Side-chain swaps in an antibody Fv against CopC

The target was the copper resistance protein CopC from Alphaproteobacteria, or possibly one domain of it. Its site lay mostly on beta strands and an adjoining loop, mixing nonpolar, small polar and basic side chains.

Target sequence: MLKSLIVAFSLLAAGPALAQHAHGAQKGPNGGPLEDVAGVHAELVVSGETLTFHVVDEAGKPVDTAGFTGSAMLASGADRKTIQLTAGGQTLAGTAPSTIVKGTAVTLLIKTPAGKSGQAKFTTP

Starting Fv: VH: EVQLVQSGAEVKKPGSSVKVSCKASGYTFTDYFMHWVRQAPGQGLEWIGEIYPEDGGAKYNQKFKDRATLTVDKSTSTAYMELSSLRSEDTAVYYCARDLENDDLYPLGVWGQGTLVTVSS VL: DIQMTQSPSSVSASVGDRVTITCKASQSIFIVLAWYQQKPGKSPKLLIYKADTLQSGVPSRFSDSGSGTDFTLTISSLQPEDFATYFCQQTLYYPWTFGGGTKVEIK

Predicted complex (target, then binder):
């Protein structure tokens, strides 16, 4: 018996709630949440105190992050922090003053060498 | 409707303390940071600090760290700012203000009406 | 601390004029900038945040451009209700800091 399931293509046009919904829905090659920002894709990987964003282009190829600038805003309850990020070949990375707990809200802010800026929101795994 | 209603004007002598209240209504008080900002007459705005009502965690502009104390009363949805060792240059309108959204880069979307504190000898 | 340098300190303008106010940050704040309007005897009112997002109910004659360190608030056609003082603010790095303000006055 054929299952007749019509999958309607729906354009997601909702505001900030869908941006939060996208956290953890898409995964990058390193298993971390993946988001669009400033014309590139950024994948968040957290290890202890370190945030690492692996940067790829829209085709999925690694991007040289030389000349990028970046900052990460972290929030967990009353604990708000801002970390400057350093380019590391194909990554932007920074160190928090303490271990990054699961469920921390992270806002990535970046600017490309071409001057394109953007933000992306993550929830730490 | 989201509202922040502040206590009335105060006249204080140098060396004393003032405690300004800010009563919140129309939203979940514990979900948003509360900020305090002051404005001397005819002057710009100066950020004093912020408090997260859920746990009372506070951060201060270092200029005020030794003199300002931010507290909340969750049962009355009221934030307080106390400033001690008052000087004439502390004469200002003091505002409470709330984040627009908790995670939207922290603009101050809702403001109290202001409380004039006058410090005169 | 990040200094926010706002210019001019005042401008005299007529209804219908285009008014431009600049705000410079002492280091990059990316897009983390807000603009406020304050009328005499009133508390500030949020106009723009994230350097380009109008607060609900704010007329489209208000716009912002810029990122990084240099930002511009534009009022494309000044209205009588727009005579006020305007402040920029950054909230990326603690402590939060404001520009010195720009008073827009009737010519």
């Amino acid at each position: 018996m054929l299952k007749s399931l019509i999958v309607a293509f729906s354009l997601l046009a909702a505001g900030p709630a869908l941006a939060q919904h996208a956290h953890g829905a898409q995964k990058g090659p390193n298993g971390g949440p993946l988001e669009d920002v400033a014309g590139v894709h950024a994948e968040l990987v957290v290890s202890g105190e370190t945030l690492t964003f692996h940067v790829v282009d829209e085709a999925g190829k690694p991007v040289d992050t030389a000349g990028f600038t970046g900052s990460a805003m972290l929030a967990s309850g009353a604990d708000r922090k801002t970390i400057q990020l350093t380019a590391g070949g194909q990554t932007l990375a920074g160190t928090a003053p303490s271990t990054i707990v699961k469920g921390t809200a992270v806002t990535l802010l970046i600017k490309t060498p071409a001057g394109k800026s953007g933000q992306a929101k993550f929830t730490t795994p | 409707e989201v509202q922040l209603v502040q206590s009335g004007a105060e006249v204080k002598k140098p060396g004393s303390s003032v405690k300004v209240s800010c009563k919140a209504s129309g939203y979940t008080f514990t979900d948003y940071f509360m900020h305090w900002v002051r404005q001397a007459p005819g002057q710009g705005l100066e950020w004093i600090g912020e408090i997260y009502p859920e746990d009372g965690g506070a951060k201060y502009n270092q200029k005020f760290k030794d003199r300002a104390t931010l507290t909340v009363d969750k049962s009355t949805s009221t934030a307080y700012m106390e400033l001690s060792s008052l000087r004439s240059e502390d004469t200002a309108v003091y505002y409470c203000a709330r984040d627009l959204e908790n995670d939207d880069l922290y603009p101050l979307g809702v403001w109290g009406q202001g409380t004039l504190v006058t410090v005169s000898s | 601390d990040i200094q926010m340098t706002q210019s001019p300190s005042s401008v005299s303008a007529s209804v219908g004029d285009r008014v431009t106010i600049t705000c410079k940050a002492s280091q990059s704040i990316f897009i983390v900038l807000a603009w406020y309007q304050q009328k005499p005897g009133k508390s500030p009112k949020l106009l723009i945040y994230k350097a380009d997002t109008l607060q609900s109910g704010v007329p489209s004659r208000f716009s912002d451009s810029g990122s990084g360190t240099d930002f511009t608030l534009t009022i494309s056609s000044l209205q009588p209700e727009d005579f006020a003082t305007y402040f920029c603010q950054q909230t990326l790095y603690y402590p939060w800091t404001f520009g010195g303000g720009t008073k827009v006055e009737i010519k």

All structures and binding effects here were computed, and confirming them would take experiments. HC and LC mark the binder's heavy and light chains, numbered sequentially rather than by an antibody scheme. Each step was made on, and compared with, the best design so far, called the template.

Step 1 put glutamine in place of HC Tyr52 and arginine in place of HC Tyr106, and was predicted to be strongly deleterious. In the template, HC Tyr52 in CDR-H2 rested on CopC loop residues Gly77 and Ala78, and HC Tyr106 in CDR-H3 on CopC Met73 and Arg80. The variant could not be placed reliably, perhaps because both rings were gone and a positive charge now faced CopC Arg80.

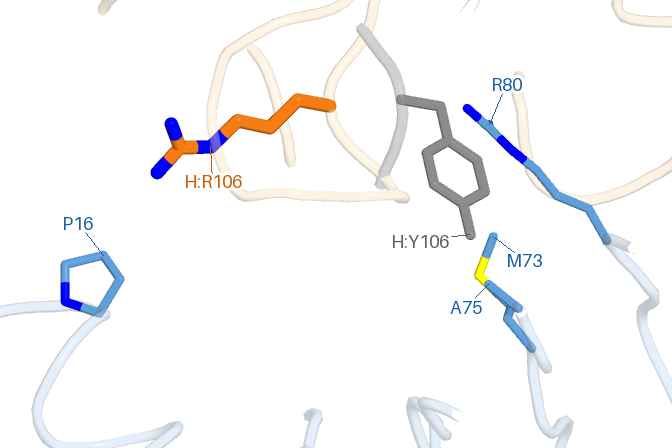
Arginine (orange) in place of HC Tyr106 (gray), overlaid on the template pose, with CopC Met73, Ala75 and Arg80 (blue). These views use one predicted model apiece and draw its polar contacts as dashes; some don't hold up in repeat predictions, and the text doesn't count them.

Step 2, with methionine in place of HC Tyr52 and histidine in place of LC Leu92, was predicted to be highly deleterious. LC Leu92 in CDR-L3 had sat against CopC Met73, Thr82 and Leu109, its backbone hydrogen bonded to the threonine. A polar imidazole may suit that largely nonpolar patch poorly, though no dependable complex emerged to show it.

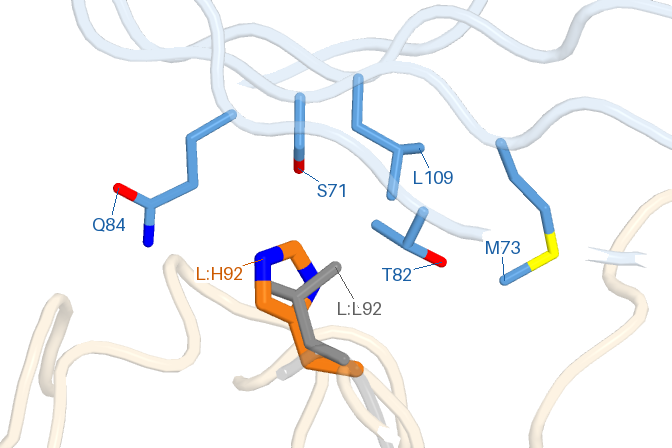
Histidine in place of LC Leu92, with CopC Met73, Thr82 and Leu109.

Step 3 combined proline in place of HC Asp103 with threonine in place of LC Leu92, and the predicted effect was deleterious. In CDR-H3, a backbone hydrogen bond to CopC Lys121 gave way to proline packing against CopC Ala75 and Ala105. The shorter threonine kept only the packing on CopC Thr82. The Fv shifted, gaining a hydrogen bond from HC His35 to CopC Arg80 and a salt bridge from HC Glu101 to CopC Lys121, while LC Phe30 left CopC Leu109 and Ile110. The new polar contacts apparently did not make up for the lost packing.

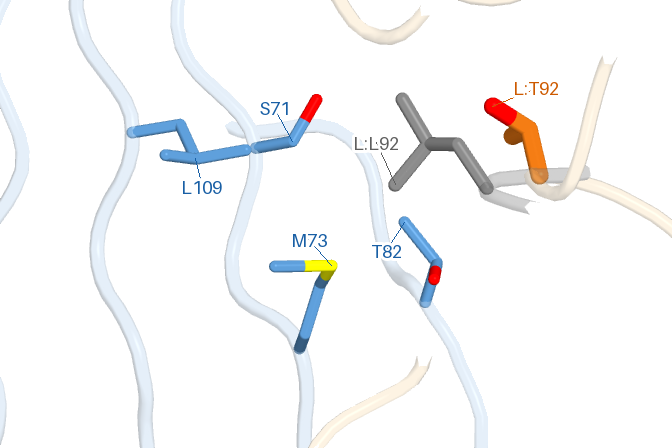
Threonine in place of LC Leu92, with CopC Met73, Thr82 and Leu109.

In step 4, asparagine in place of LC Tyr93 and aspartate in place of LC Trp96 were together predicted to be severely deleterious. Within CDR-L3, the tyrosine had covered CopC Thr82 and Gln84, whereas the tryptophan only grazed CopC Arg80. Shrinking both may have left the loop underpacked, but the variant's binding mode was unresolved.

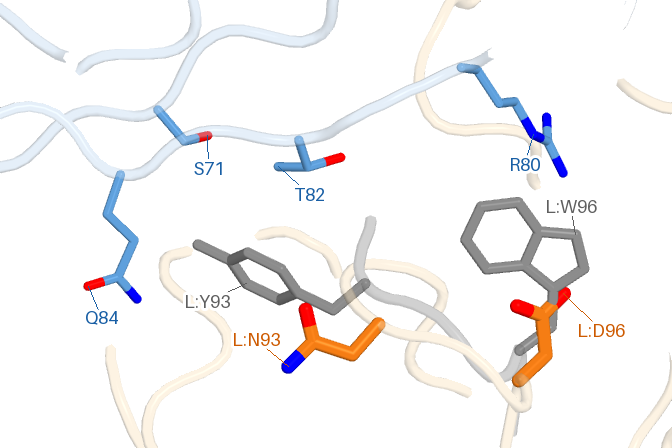
Asparagine in place of LC Tyr93 and aspartate in place of LC Trp96, with CopC Arg80, Thr82 and Gln84.

Step 5 introduced leucine in place of HC Phe33 and proline in place of LC Phe30. The prediction was strongly deleterious, with no trustworthy structure. HC Phe33 in CDR-H1 had leaned on CopC Ala78 and Arg80, and LC Phe30 in CDR-L1 had spanned CopC Thr69 to Ser71 and Leu109 to Lys111. Proline probably could not cover those strands as a flat ring did.

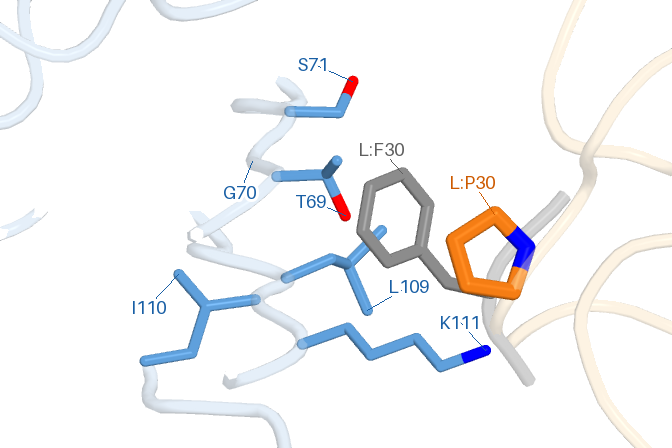
Proline in place of LC Phe30, overlaid on the template pose, with CopC Thr69 to Ser71 and Leu109 to Lys111.

Step 6 put leucine in place of LC Phe30 and phenylalanine in place of both LC Leu92 and LC Trp96, a set predicted to be highly deleterious. All three positions stayed hydrophobic, yet the Fv found no convincing placement. This suggested that shape also mattered around CopC Leu109, which the first two residues had shared.

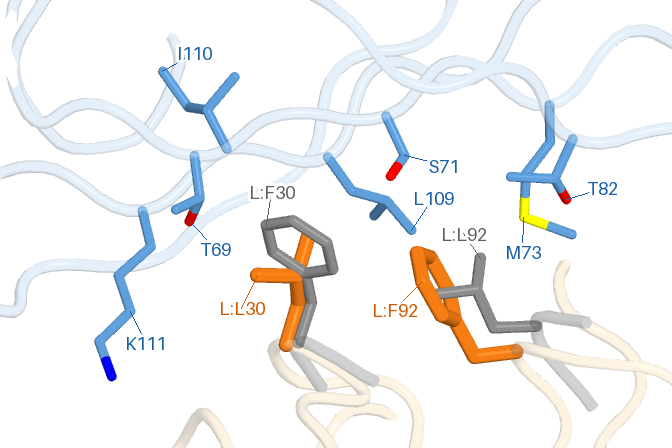
Leucine in place of LC Phe30 and phenylalanine in place of LC Leu92, with CopC Met73, Thr82 and Leu109.

With leucine in place of HC Tyr52, glutamine in place of HC Tyr106 and histidine in place of LC Tyr93, step 7 was predicted to be severely deleterious. The new contacts were uncertain, but smaller side chains plausibly thinned the packing on CopC's loop and strands at once.

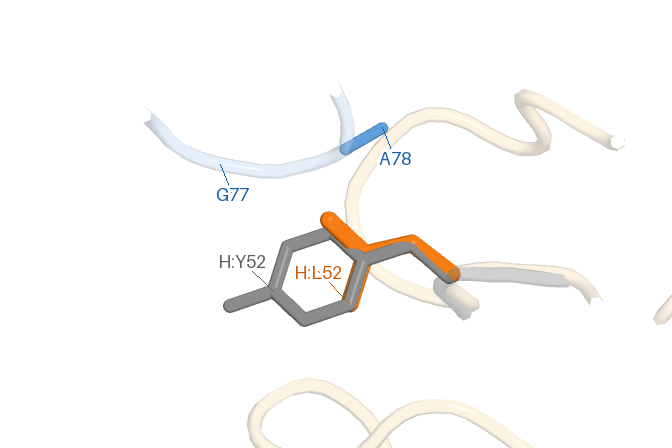
Leucine in place of HC Tyr52, overlaid on the template pose, with CopC Gly77 and Ala78.

Step 8 paired tryptophan in place of LC Phe30 with aspartate in place of LC Leu92, and was computed to be strongly deleterious. No reliable complex resulted. The larger ring may have fitted the strands badly, and burying a carboxylate beside CopC Met73 and Leu109 would likely be costly.

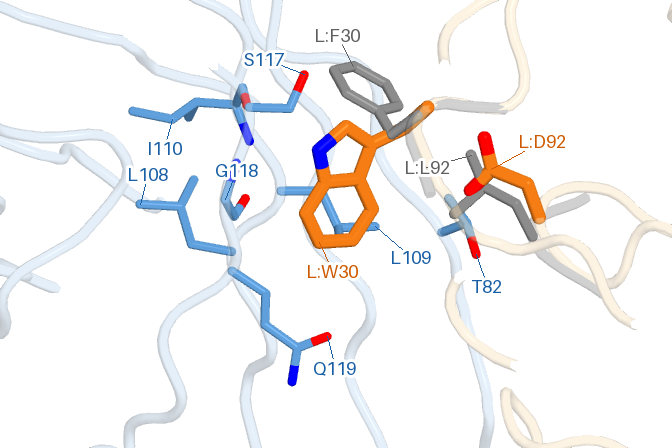
Tryptophan in place of LC Phe30 and aspartate in place of LC Leu92, overlaid on the template pose, with CopC Thr82, Leu109 and Ile110.

Step 9 used glutamine in place of both HC Phe33 and HC Tyr106, and valine in place of HC Gly57. It was predicted to be highly deleterious, and its geometry remained unsettled. Both rings had flanked CopC Arg80, and flexible amides may have been poor substitutes. Valine also added bulk where CDR-H2 had just brushed CopC Ala78.

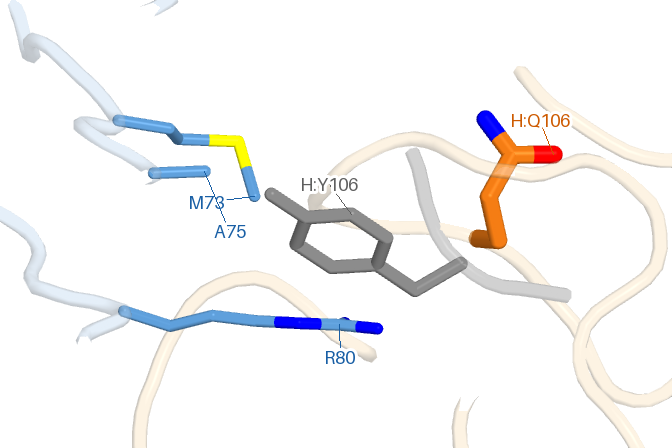
Glutamine in place of HC Tyr106, overlaid on the template pose, with CopC Met73, Ala75 and Arg80.

For step 10, leucine in place of HC Phe33, tyrosine in place of HC Asp104 and methionine in place of LC Leu92 gave a strongly deleterious prediction. HC Asp104 in CDR-H3 had no lasting target contact to lose. The other swaps may have disturbed packing around CopC Arg80 and Met73, though the model was too uncertain to tell.

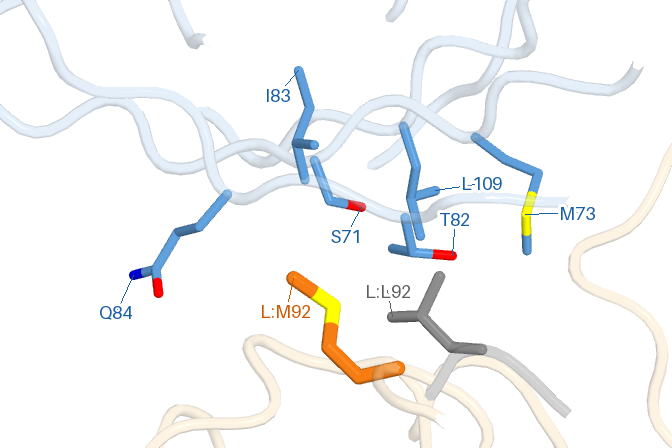
Methionine in place of LC Leu92, with CopC Met73, Thr82 and Leu109.

Step 11, with tryptophan in place of both HC Phe33 and HC Asp104 and histidine in place of LC Tyr93, was predicted to be severely deleterious. Without a credible pose, crowding near the CopC loop and reduced cover over CopC Thr82 and Gln84 were only possible explanations.

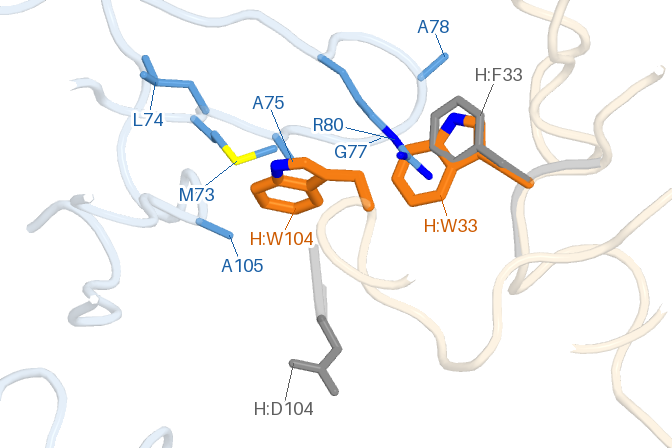
Tryptophan in place of HC Asp104 and HC Phe33, overlaid on the template pose, with CopC Ala75, Ala78 and Arg80.

Step 12 brought tryptophan in place of HC Phe33, tyrosine in place of HC Asp99 and arginine in place of HC Asp103. Together they were predicted to be highly deleterious, leaving no well-defined complex. HC Asp99 in CDR-H3 had formed a salt bridge with CopC Arg80. Removing two acids and adding a base probably suited neither that arginine nor CopC Lys121.

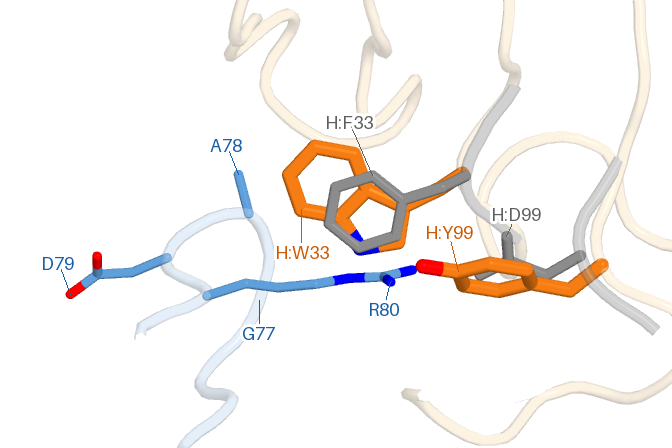
Tryptophan in place of HC Phe33 and tyrosine in place of HC Asp99, overlaid on the template pose, with CopC Gly77 to Arg80.

Step 13 put phenylalanine in place of HC Tyr32 and serine in place of LC Thr91, and was predicted to be beneficial. Neither ring at HC position 32, in CDR-H1, held a stable target contact, and the CDR-L3 serine only skimmed CopC Met73, as threonine had. Elsewhere, HC Asp103 traded its backbone hydrogen bond to CopC Lys121 for a salt bridge. The swapped residues' own contacts did not explain the gain, which may have been indirect. Both swaps entered the template, which until then had been the starting Fv.

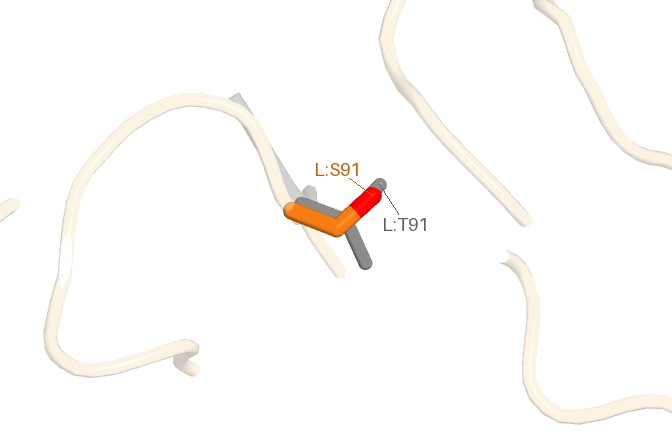
Serine in place of LC Thr91, with no CopC residue near enough to draw.

In step 14, tryptophan in place of HC Phe33, leucine in place of HC Gly57 and valine in place of LC Tyr93 were predicted to be strongly deleterious. In this template LC Tyr93 added hydrogen bonds with CopC Ser71 and Gln84 to its packing, a role valine's side chain could not fill. The HC swaps may also have crowded the CopC loop, but the variant's position was unclear.

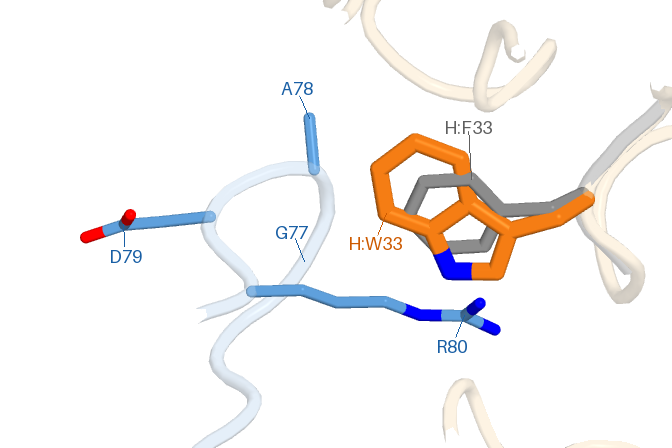
Tryptophan in place of HC Phe33, overlaid on the template pose, with CopC Gly77 to Arg80.

Step 15 combined glutamate in place of HC Asp103 with serine in place of LC Leu92. The predicted effect was severely deleterious, with no dependable pose. Glutamate preserved the charge that had paired with CopC Lys121, so lost leucine packing on CopC Met73 and Thr82 was a plausible cause, although the swaps were not tested separately.

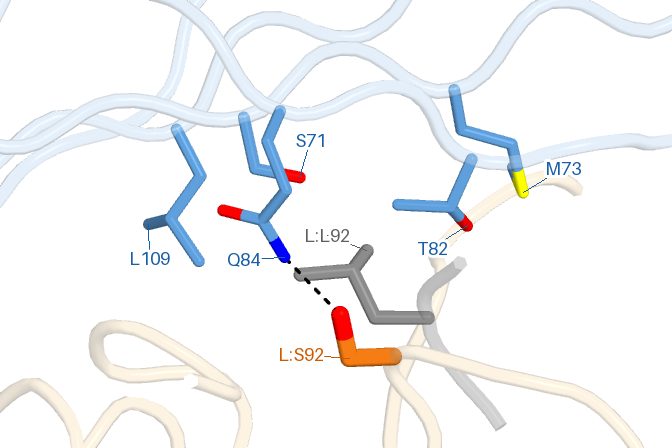
Serine in place of LC Leu92, with CopC Met73, Thr82 and Leu109.

With glutamate in place of HC Asp99, glycine in place of HC Asn102 and phenylalanine in place of LC Trp96, step 16 was predicted to be beneficial. The longer acid kept the salt bridge to CopC Arg80. Glycine in CDR-H3 shed faint contacts with CopC Ala75, Ala105 and Lys121, phenylalanine no longer grazed CopC Arg80, and HC Asp103 lost its salt bridge. Better reach to the arginine or a more relaxed loop might explain the gain, but no single swap could be credited. All three were carried forward.

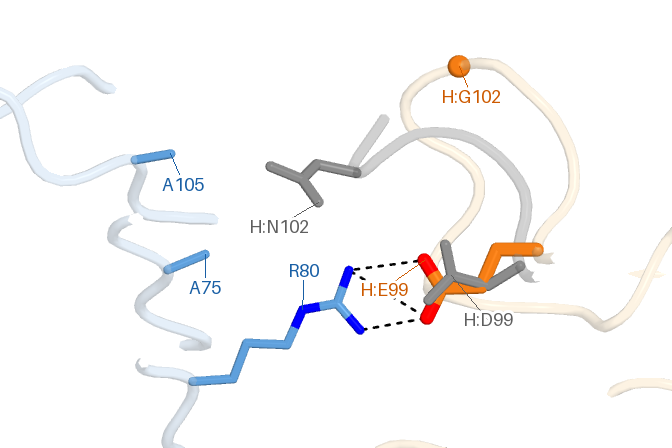
Glutamate in place of HC Asp99 and glycine in place of HC Asn102, with CopC Ala75, Arg80 and Ala105.

The best design overall came from step 16 and carried HC Phe32, Glu99 and Gly102 with LC Ser91 and Phe96. Relative to the start, these swaps together were predicted to be strongly beneficial, and the interface was modelled with confidence.

Final Fv: VH: EVQLVQSGAEVKKPGSSVKVSCKASGYTFTDFFMHWVRQAPGQGLEWIGEIYPEDGGAKYNQKFKDRATLTVDKSTSTAYMELSSLRSEDTAVYYCARELEGDDLYPLGVWGQGTLVTVSS VL: DIQMTQSPSSVSASVGDRVTITCKASQSIFIVLAWYQQKPGKSPKLLIYKADTLQSGVPSRFSDSGSGTDFTLTISSLQPEDFATYFCQQSLYYPFTFGGGTKVEIK

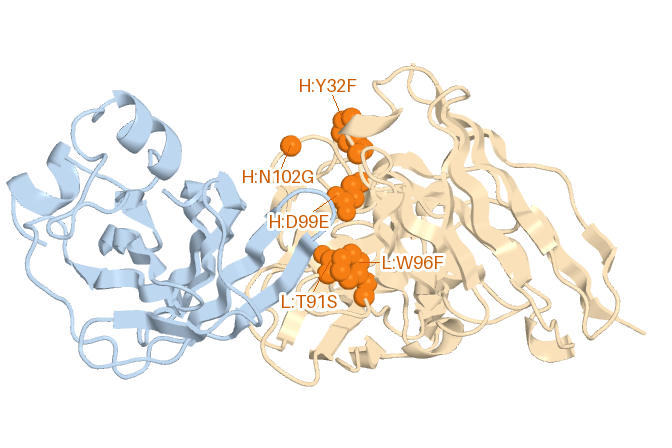
The final complex, with CopC pale blue, the Fv pale orange and side chains that differ from the start as orange spheres.

The predictions favored surrounding CopC Arg80 with acids and rings. In the final model HC Glu50 and Glu99 formed salt bridges to it, HC Phe33, HC Tyr106 and LC Tyr94 packed against it, and HC Lys59 hydrogen bonded to its backbone, while HC Tyr52 covered the adjacent loop. On the strands, the favored side chains were phenylalanine at LC 30 for broad cover, leucine at LC 92 against CopC Met73 and Thr82, and tyrosine at LC 93 for both packing and hydrogen bonds.

Every step that replaced HC Phe33, Tyr52 or Tyr106, or LC Phe30, Leu92 or Tyr93, was predicted to be deleterious, though swaps always came in groups and their individual costs stayed unknown. The predictions thus favored keeping that core, avoiding changes to its size or polarity and extra positive charge near CopC Arg80, retaining an acid at HC 99, and making modest swaps at the edge of the interface.